An exposed patch of aromatic rings bordered by acidic side chains asks two things of a binder: cover the oily surface, and leave the neighbouring charges with water or a suitable partner. This site on a DUF3293 domain-containing protein from Methylobacteriaceae posed that problem for a 90-residue minibinder.

Target sequence: MFDVDQNEAAFTFDLDEEDELVTYGVGPCIAIAVVNQTQAWAGLCHYDNVHHRTPDLRGFLSAARQACEPGDAVEVWFGGGDNTDPETADEVNRAREAAQAAVQAYFPLTQQPLWLDAGGAYTVIVSATSADIAFELAPDDWSTGQ

Starting binder: MSIKEEKYEVVEEVKEILRELKEILESGNYTDEDLDEMERILRKSLYPAYLLIMVLSDDGLLDPEDLEEVREAMKEVKRMIKERKEARRQ

Modelled complex:
Amino acid sequence: MFDVDQNEAAFTFDLDEEDELVTYGVGPCIAIAVVNQTQAWAGLCHYDNVHHRTPDLRGFLSAARQACEPGDAVEVWFGGGDNTDPETADEVNRAREAAQAAVQAYFPLTQQPLWLDAGGAYTVIVSATSADIAFELAPDDWSTGQ
Amino acid sequence: MSIKEEKYEVVEEVKEILRELKEILESGNYTDEDLDEMERILRKSLYPAYLLIMVLSDDGLLDPEDLEEVREAMKEVKRMIKERKEARRQ
């Protein structure tokens, strides 16, 4: 699997069998995943700090949308946005709204966003080969672990 | 400089980068870290540029042969990286 870091985006194509992207630690941050099954490609964006990264998010979505043809089998999922820390909740809520508005500007919303209303973090995996998107709750990586 | 010239510059730049990567991979003159960096360049920089090239071709602003040439070069470079990473795991 290829790691997509915080504030980064990447694409992958079905050029080989196991062609996967992964991002970790999607708590207050937001992940956006796009799979085009017809053309066999996937994209993953780990969106952090809405105000600093809004143009990057729209750039990712614009590139993904423009690559789609009419009738392509396209799936879009997004989520994260853990808003359980009162010190950052308002900023995270604004990020959720901005991300949803951005996704909706480029793709029809056919699924509910995967918001972390109870807290936690996702690990997000996309595959061009199997045309899959998975948002998996991570173990308590944020615990003190002591 | 016209809009058409700017768009062909993107295609030629991508082709040049892919050619350079292929030459390095064929030479064998690279480290394990260089292989990892070449894959990062492919996925973070060249794939987004390829999506732009697909848009330009769909809009009739590029010859379909240019899109196909880029696509085949990307497939070849990706295959070469995979084979060499698998070989180093022996």

A script chose the changes, and each round was compared with the working design, the best one up to that point. All structures and binding outcomes here were predicted by a computer model, and none was measured.

## Round 1: Lys44

The change p.Lys44Leu, in the binder's second helix, gave a poorer predicted binder. Lys44 had rested against target Phe2 and formed a salt bridge with target Glu8. With leucine, the binder could not be placed reliably. Leucine offers hydrocarbon but no charge, so losing the ion pair was a plausible cause.

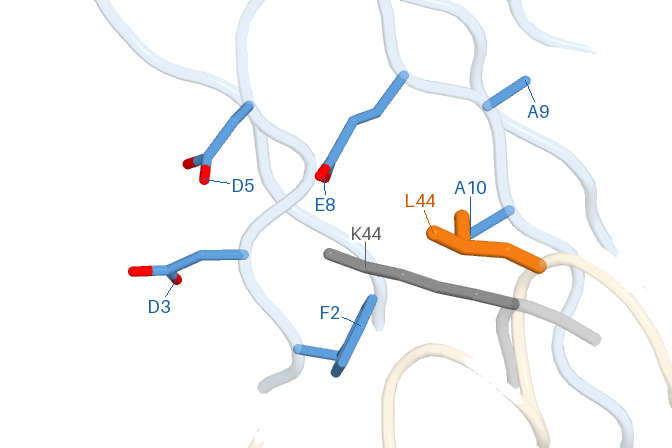
The site of p.Lys44Leu, with the old side chain gray, the new one orange, and target residues including Phe2 and Glu8 blue. These views use one predicted model apiece and draw its polar contacts as dashes; the text follows the consensus of the predictions, so the two can differ.

## Round 2: Tyr47

A turn further along the helix, p.Tyr47Lys also produced a poorer predicted binder. Tyrosine had lain against target Phe11, Thr12 and Phe13, whereas the lysine variant had no dependable binding position. Burying a charge beside those rings was probably costly.

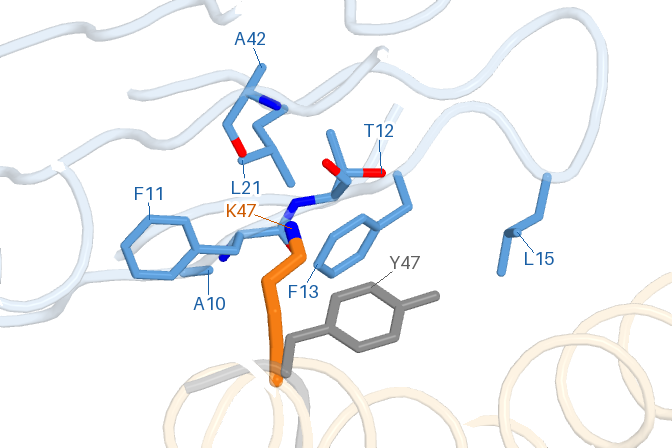
The p.Tyr47Lys variant laid onto the earlier pose, near target Phe11, Thr12 and Phe13.

## Round 3: Glu39

With p.Glu39Phe, earlier in the second helix, the design was a poorer predicted binder. Glu39 had touched target Phe2. Although two phenylalanine rings can pack well together, the predicted complex became uncertain and offered no evidence of such a pairing.

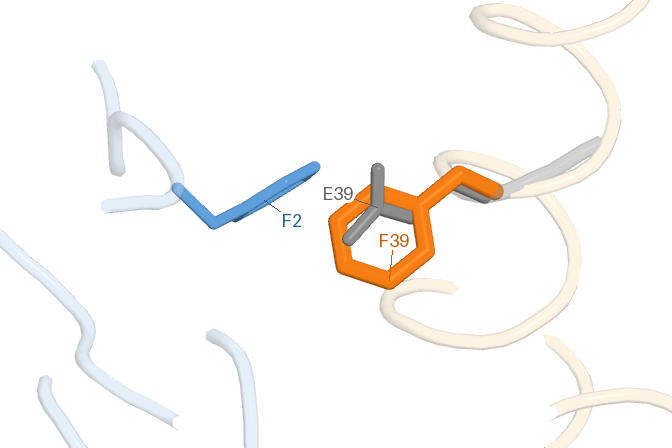
The p.Glu39Phe variant overlaid on the earlier pose, beside target Phe2.

## Round 4: Glu39

At the same position, p.Glu39Met likewise made a poorer predicted binder. Glutamate's contact with target Phe2 again gave way to an unsettled complex. Methionine is flexible and unbranched, which suggested that the trouble lay in the lost charge or polarity as well as in any awkward shape.

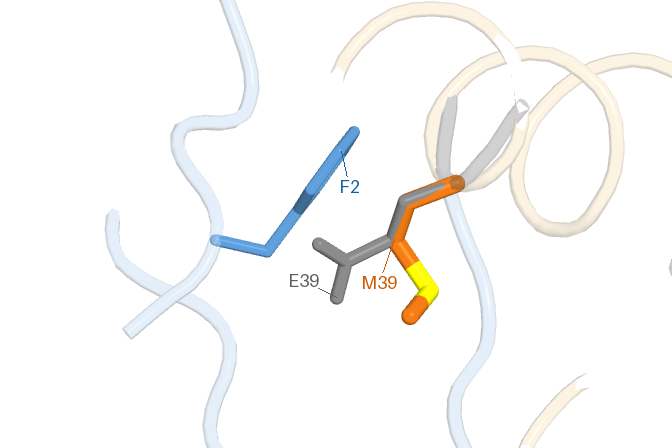
Target Phe2 and p.Glu39Met, with the variant placed on the earlier pose.

## Round 5: Arg43

A poorer predicted binder came from p.Arg43Gln. From the second helix, Arg43 had leaned on target Phe2, hydrogen-bonded to target Thr12 and paired with target Asp19, while its backbone bonded to that of target Phe11. The variant found no convincing position. Glutamine can form hydrogen bonds, but it may have lacked the necessary reach and charge.

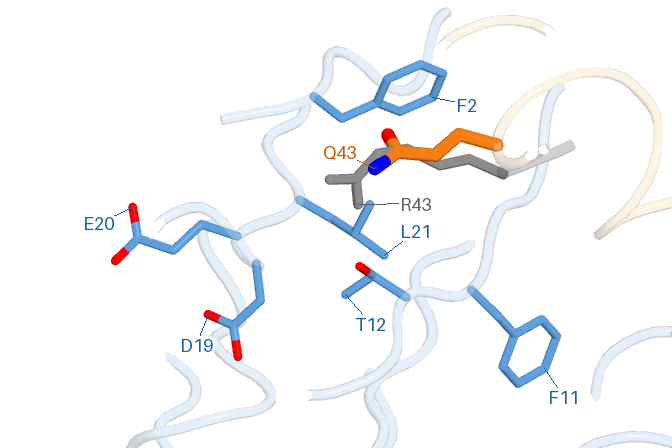
A close-up of p.Arg43Gln with target Phe2, Phe11, Thr12 and Asp19.

## Round 6: Arg43

The p.Arg43Pro variant was a poorer predicted binder too, leaving the starting sequence as the working design. Its placement was too doubtful to show whether any of arginine's contacts survived. Proline removed the charge that had met target Asp19, and its ring may also have distorted the helix.

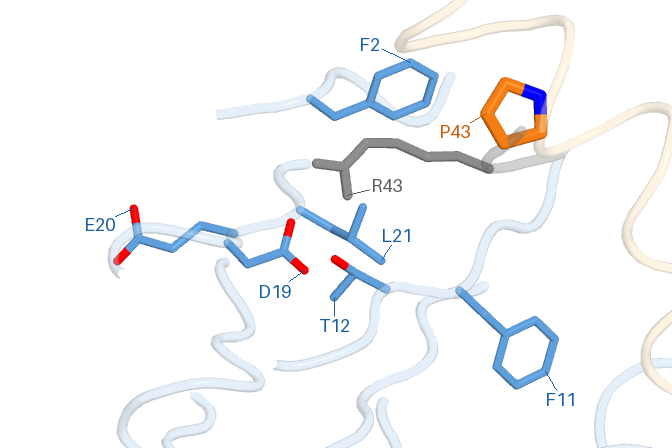
The p.Arg43Pro variant superimposed on the earlier pose, near target Phe2, Phe11, Thr12 and Asp19.

## Round 7: Tyr47

The change p.Tyr47Ala yielded a far better predicted binder, which became the working design. Alanine still touched target Phe11 and Phe13, though no longer Thr12. Binder Leu42 and Arg43 now reached Phe13 as well, and binder Lys75 traded contact with target Leu15 for a salt bridge to target Asp16.

Arg43 lost its hydrogen bond to Thr12, and binder Val55 left target Gln66. The likely explanation for the overall gain was fit: trimming a bulky ring to a methyl group kept the spot nonpolar while letting its neighbours close around Phe13.

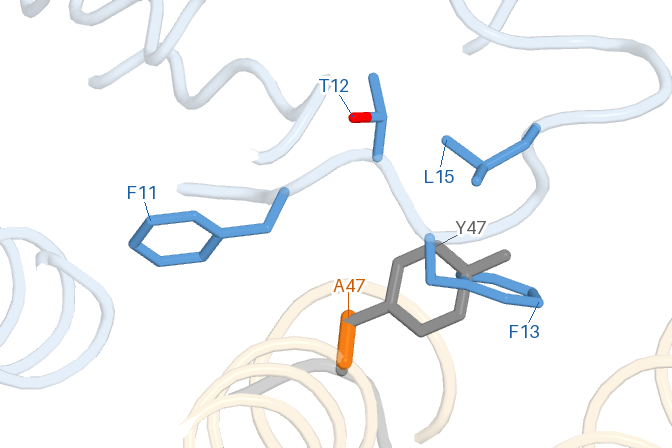
The site of p.Tyr47Ala, with target Phe11, Thr12, Phe13 and Leu15.

## Round 8: Arg43

Made on the new working design, p.Arg43Thr gave a far poorer predicted binder. Arginine had spanned target Phe2 and Phe13 and kept its backbone bond to target Phe11. With threonine, no reliable arrangement emerged. As with glutamine and proline, the loss of a long, positive side chain seemed the common factor.

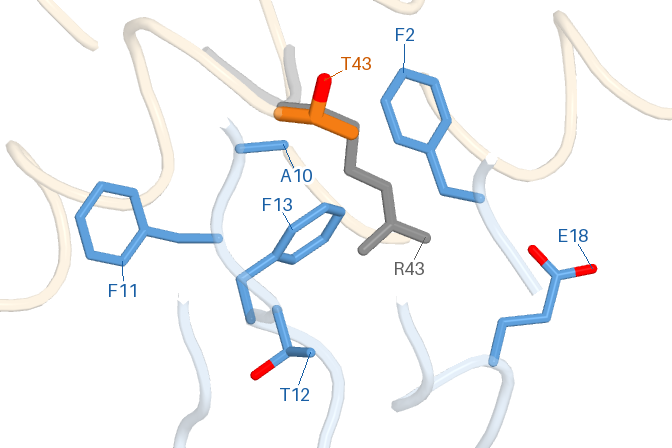
The p.Arg43Thr variant laid onto the earlier pose, with target Phe2, Phe11 and Phe13.

## Round 9: Glu39

Shortening the side chain through p.Glu39Asp resulted in a poorer predicted binder. Aspartate touched target Phe2 as glutamate had, and binder Lys82 even gained a salt bridge to target Glu17, so the contacts did not explain the decline. Keeping the negative charge was evidently not enough to match glutamate.

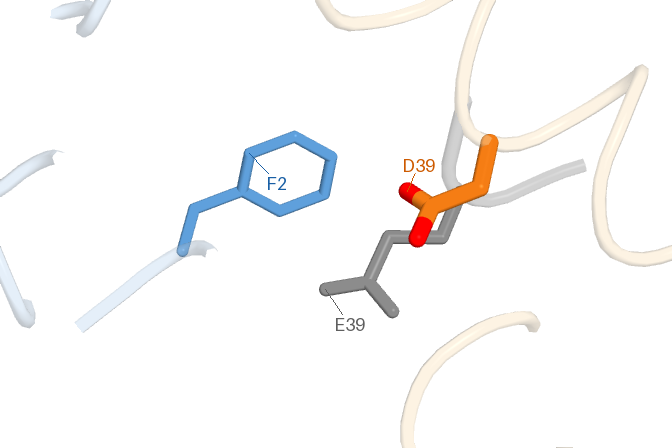
A close-up of p.Glu39Asp next to target Phe2.

## Round 10: Met74

In the third helix, p.Met74Phe made the design a much poorer predicted binder. Methionine had touched target Phe13, and the new ring touched both that residue and target Leu15. Binder Leu42, Arg43 and Lys78 all lost contact with Phe13, although binder Leu51 gained it. The rigid ring probably crowded the side chains gathered there.

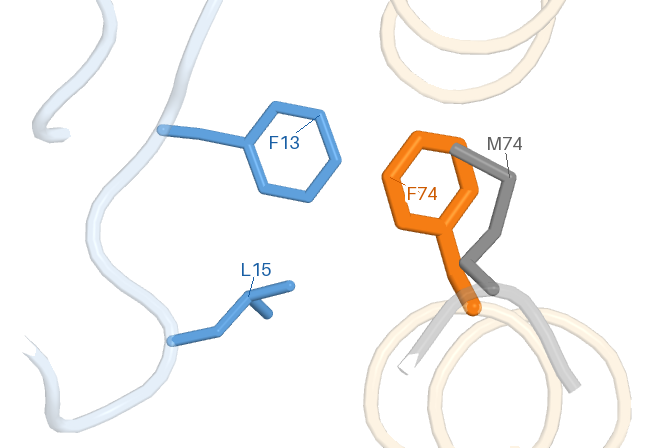
The site of p.Met74Phe, with target Phe13 and Leu15.

## Round 11: Leu42

Back in the second helix, p.Leu42Phe produced a far poorer predicted binder. Both the old and new side chains met target Phe13, but binder Arg43 and Lys78 came away from it. Some contacts of the starting design returned, including Arg43's hydrogen bond to target Thr12. Extra bulk may have undone the fit that Ala47 allowed.

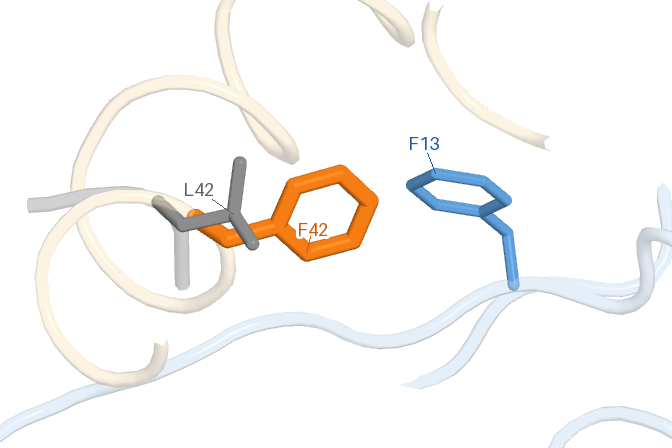
Target Phe13 beside the p.Leu42Phe change.

## Round 12: Ala47

The p.Ala47Gln variant was a far poorer predicted binder. Alanine had sat against target Phe11 and Phe13, while glutamine only grazed target Ala9 and Asp14, with the binder in a different orientation. Taken with tyrosine and lysine, this suggested a spot suited to a small, nonpolar side chain.

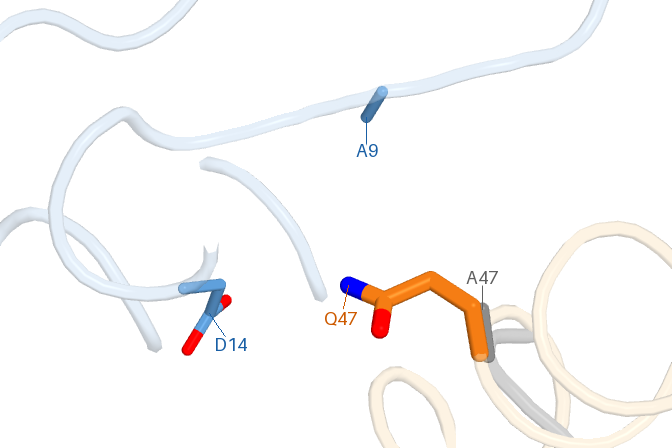
The p.Ala47Gln change near target Ala9 and Asp14, with the old binder laid onto the new pose.

## Round 13: Glu39

A much poorer predicted binder followed from p.Glu39Ile. Where glutamate had rested on target Phe2, isoleucine left the whole complex in doubt. This echoed phenylalanine and methionine, implying that an aromatic neighbour did not make this a good position for a hydrophobic residue.

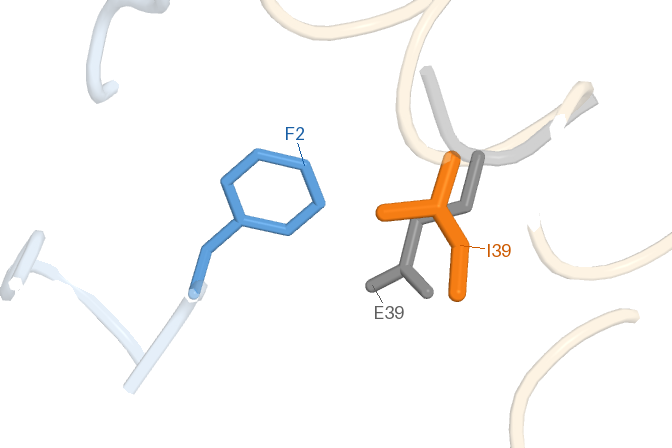
The p.Glu39Ile variant overlaid on the earlier pose, next to target Phe2.

## Round 14: Lys44

Reversing a charge with p.Lys44Asp gave a far poorer predicted binder. In the working design Lys44 only brushed target Glu8 and Ala9, yet the aspartate variant had no trustworthy placement. Repulsion from Glu8 was a reasonable explanation, and the leucine result also pointed to a use for positive charge here.

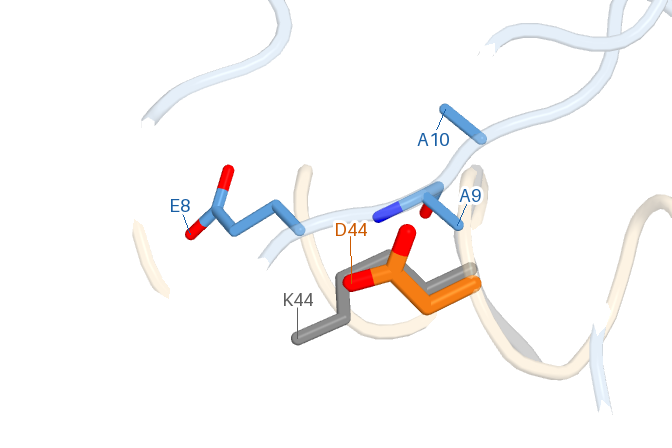
The p.Lys44Asp variant placed on the earlier pose, with target Glu8, Ala9 and Ala10.

## Round 15: Arg40 and Leu52

Together, p.Arg40Tyr and p.Leu52Gln in the second helix made a poorer predicted binder. Arg40's salt bridge to target Glu8 was replaced by a tyrosine hydrogen bond, along with packing against Glu8 and target Phe2. Binder position 52 skimmed target Gln66 both before and after. The lost ion pair may have mattered, but neither change was tested alone.

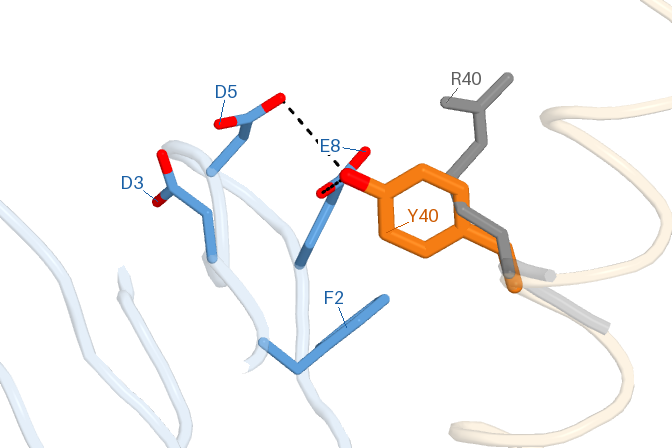
A close-up of p.Arg40Tyr with target Phe2, Asp3, Asp5 and Glu8.

## Round 16: Asp58 and Met74

The pair p.Asp58Glu and p.Met74Val produced a better predicted binder, and both entered the working design. In the second helix, the longer Glu58 reached a hydrogen bond with target Gln39, though it stayed near the like charge of target Glu69. Val74 kept methionine's contact with target Phe13 and added target Leu15.

Binder Tyr50 gained a hydrogen bond to target Asp14 and packing against Asp14 and Leu15, while binder Arg43 left Phe13 and binder Lys75 lost its bridge to target Asp16. Valine may have covered this patch without the crowding suspected for phenylalanine, but the credit could not be divided between the changes.

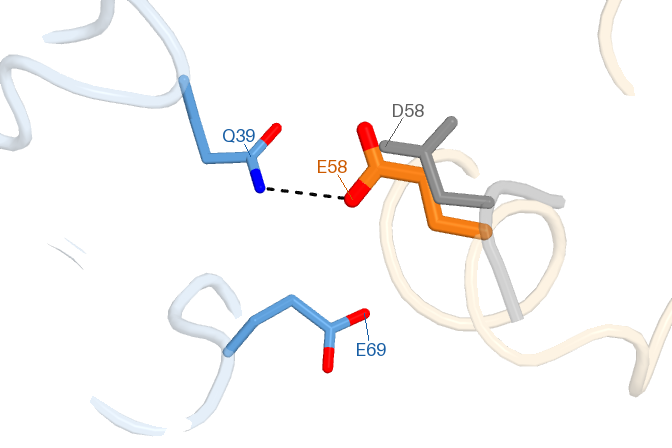
The site of p.Asp58Glu, with target Gln39 and Glu69.

## Round 17: Leu67

With p.Leu67Lys, in the third helix, the design became a better predicted binder, and the change was kept. Neither side chain made a consistent contact with the target. Elsewhere, binder Lys78 gained a salt bridge to target Glu17, binder Tyr50 left target Leu15, and binder Met54 left target Asp14 and Gln39. Added positive charge may have suited the acidic target, but the contacts gave no direct explanation.

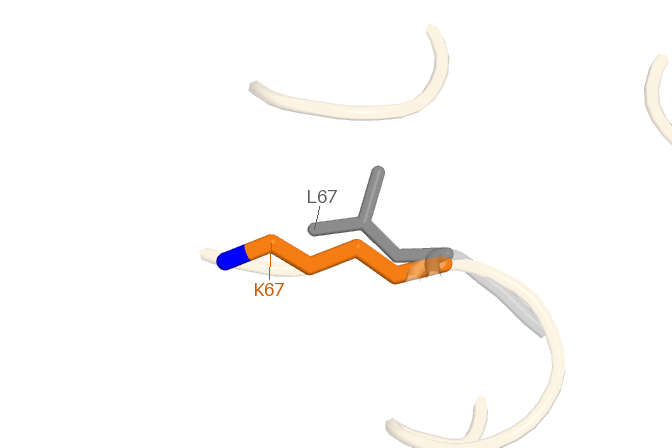
A close-up of p.Leu67Lys, with no target residue near enough to be drawn.

## The resulting design

The best design carried p.Tyr47Ala, p.Asp58Glu, p.Leu67Lys and p.Met74Val. It was a far better predicted binder than the start, with a confidently modelled interface.

Final sequence: MSIKEEKYEVVEEVKEILRELKEILESGNYTDEDLDEMERILRKSLAPAYLLIMVLSEDGLLDPEDKEEVREAVKEVKRMIKERKEARRQ

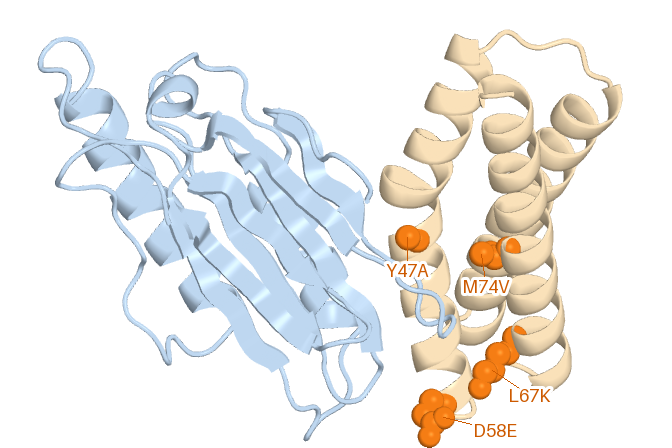
The whole final complex, with the target pale blue, the binder pale orange, and side chains that differ from the start as orange spheres.

## What this target wanted

The predictions favored a close, nonpolar fit around target Phe11 and Phe13. Binder Ala47 touched both rings, with binder Pro48 and Leu51 covering Phe11, and binder Leu42, Tyr50, Val74 and Lys78 surrounding Phe13. The clearest preference was for a small, nonpolar residue at binder position 47, supported by aliphatic side chains at 42 and 74.

Around that core, they favored long, positive side chains facing the target's acids. Binder Arg43, Lys44, Arg71 and Lys78 finished paired with target Asp19, Glu8, Asp14 and Glu17, respectively, although only positions 43 and 44 were tested by substitution. Arg43 also held a backbone hydrogen bond to target Phe11. Beside target Phe2, binder Glu39 did better than every replacement tried.

The changes to avoid, according to these predictions, were phenylalanine at binder positions 42 or 74, large or polar residues at 47, hydrophobic residues at 39, and loss of the positive side chains at 43 or 44.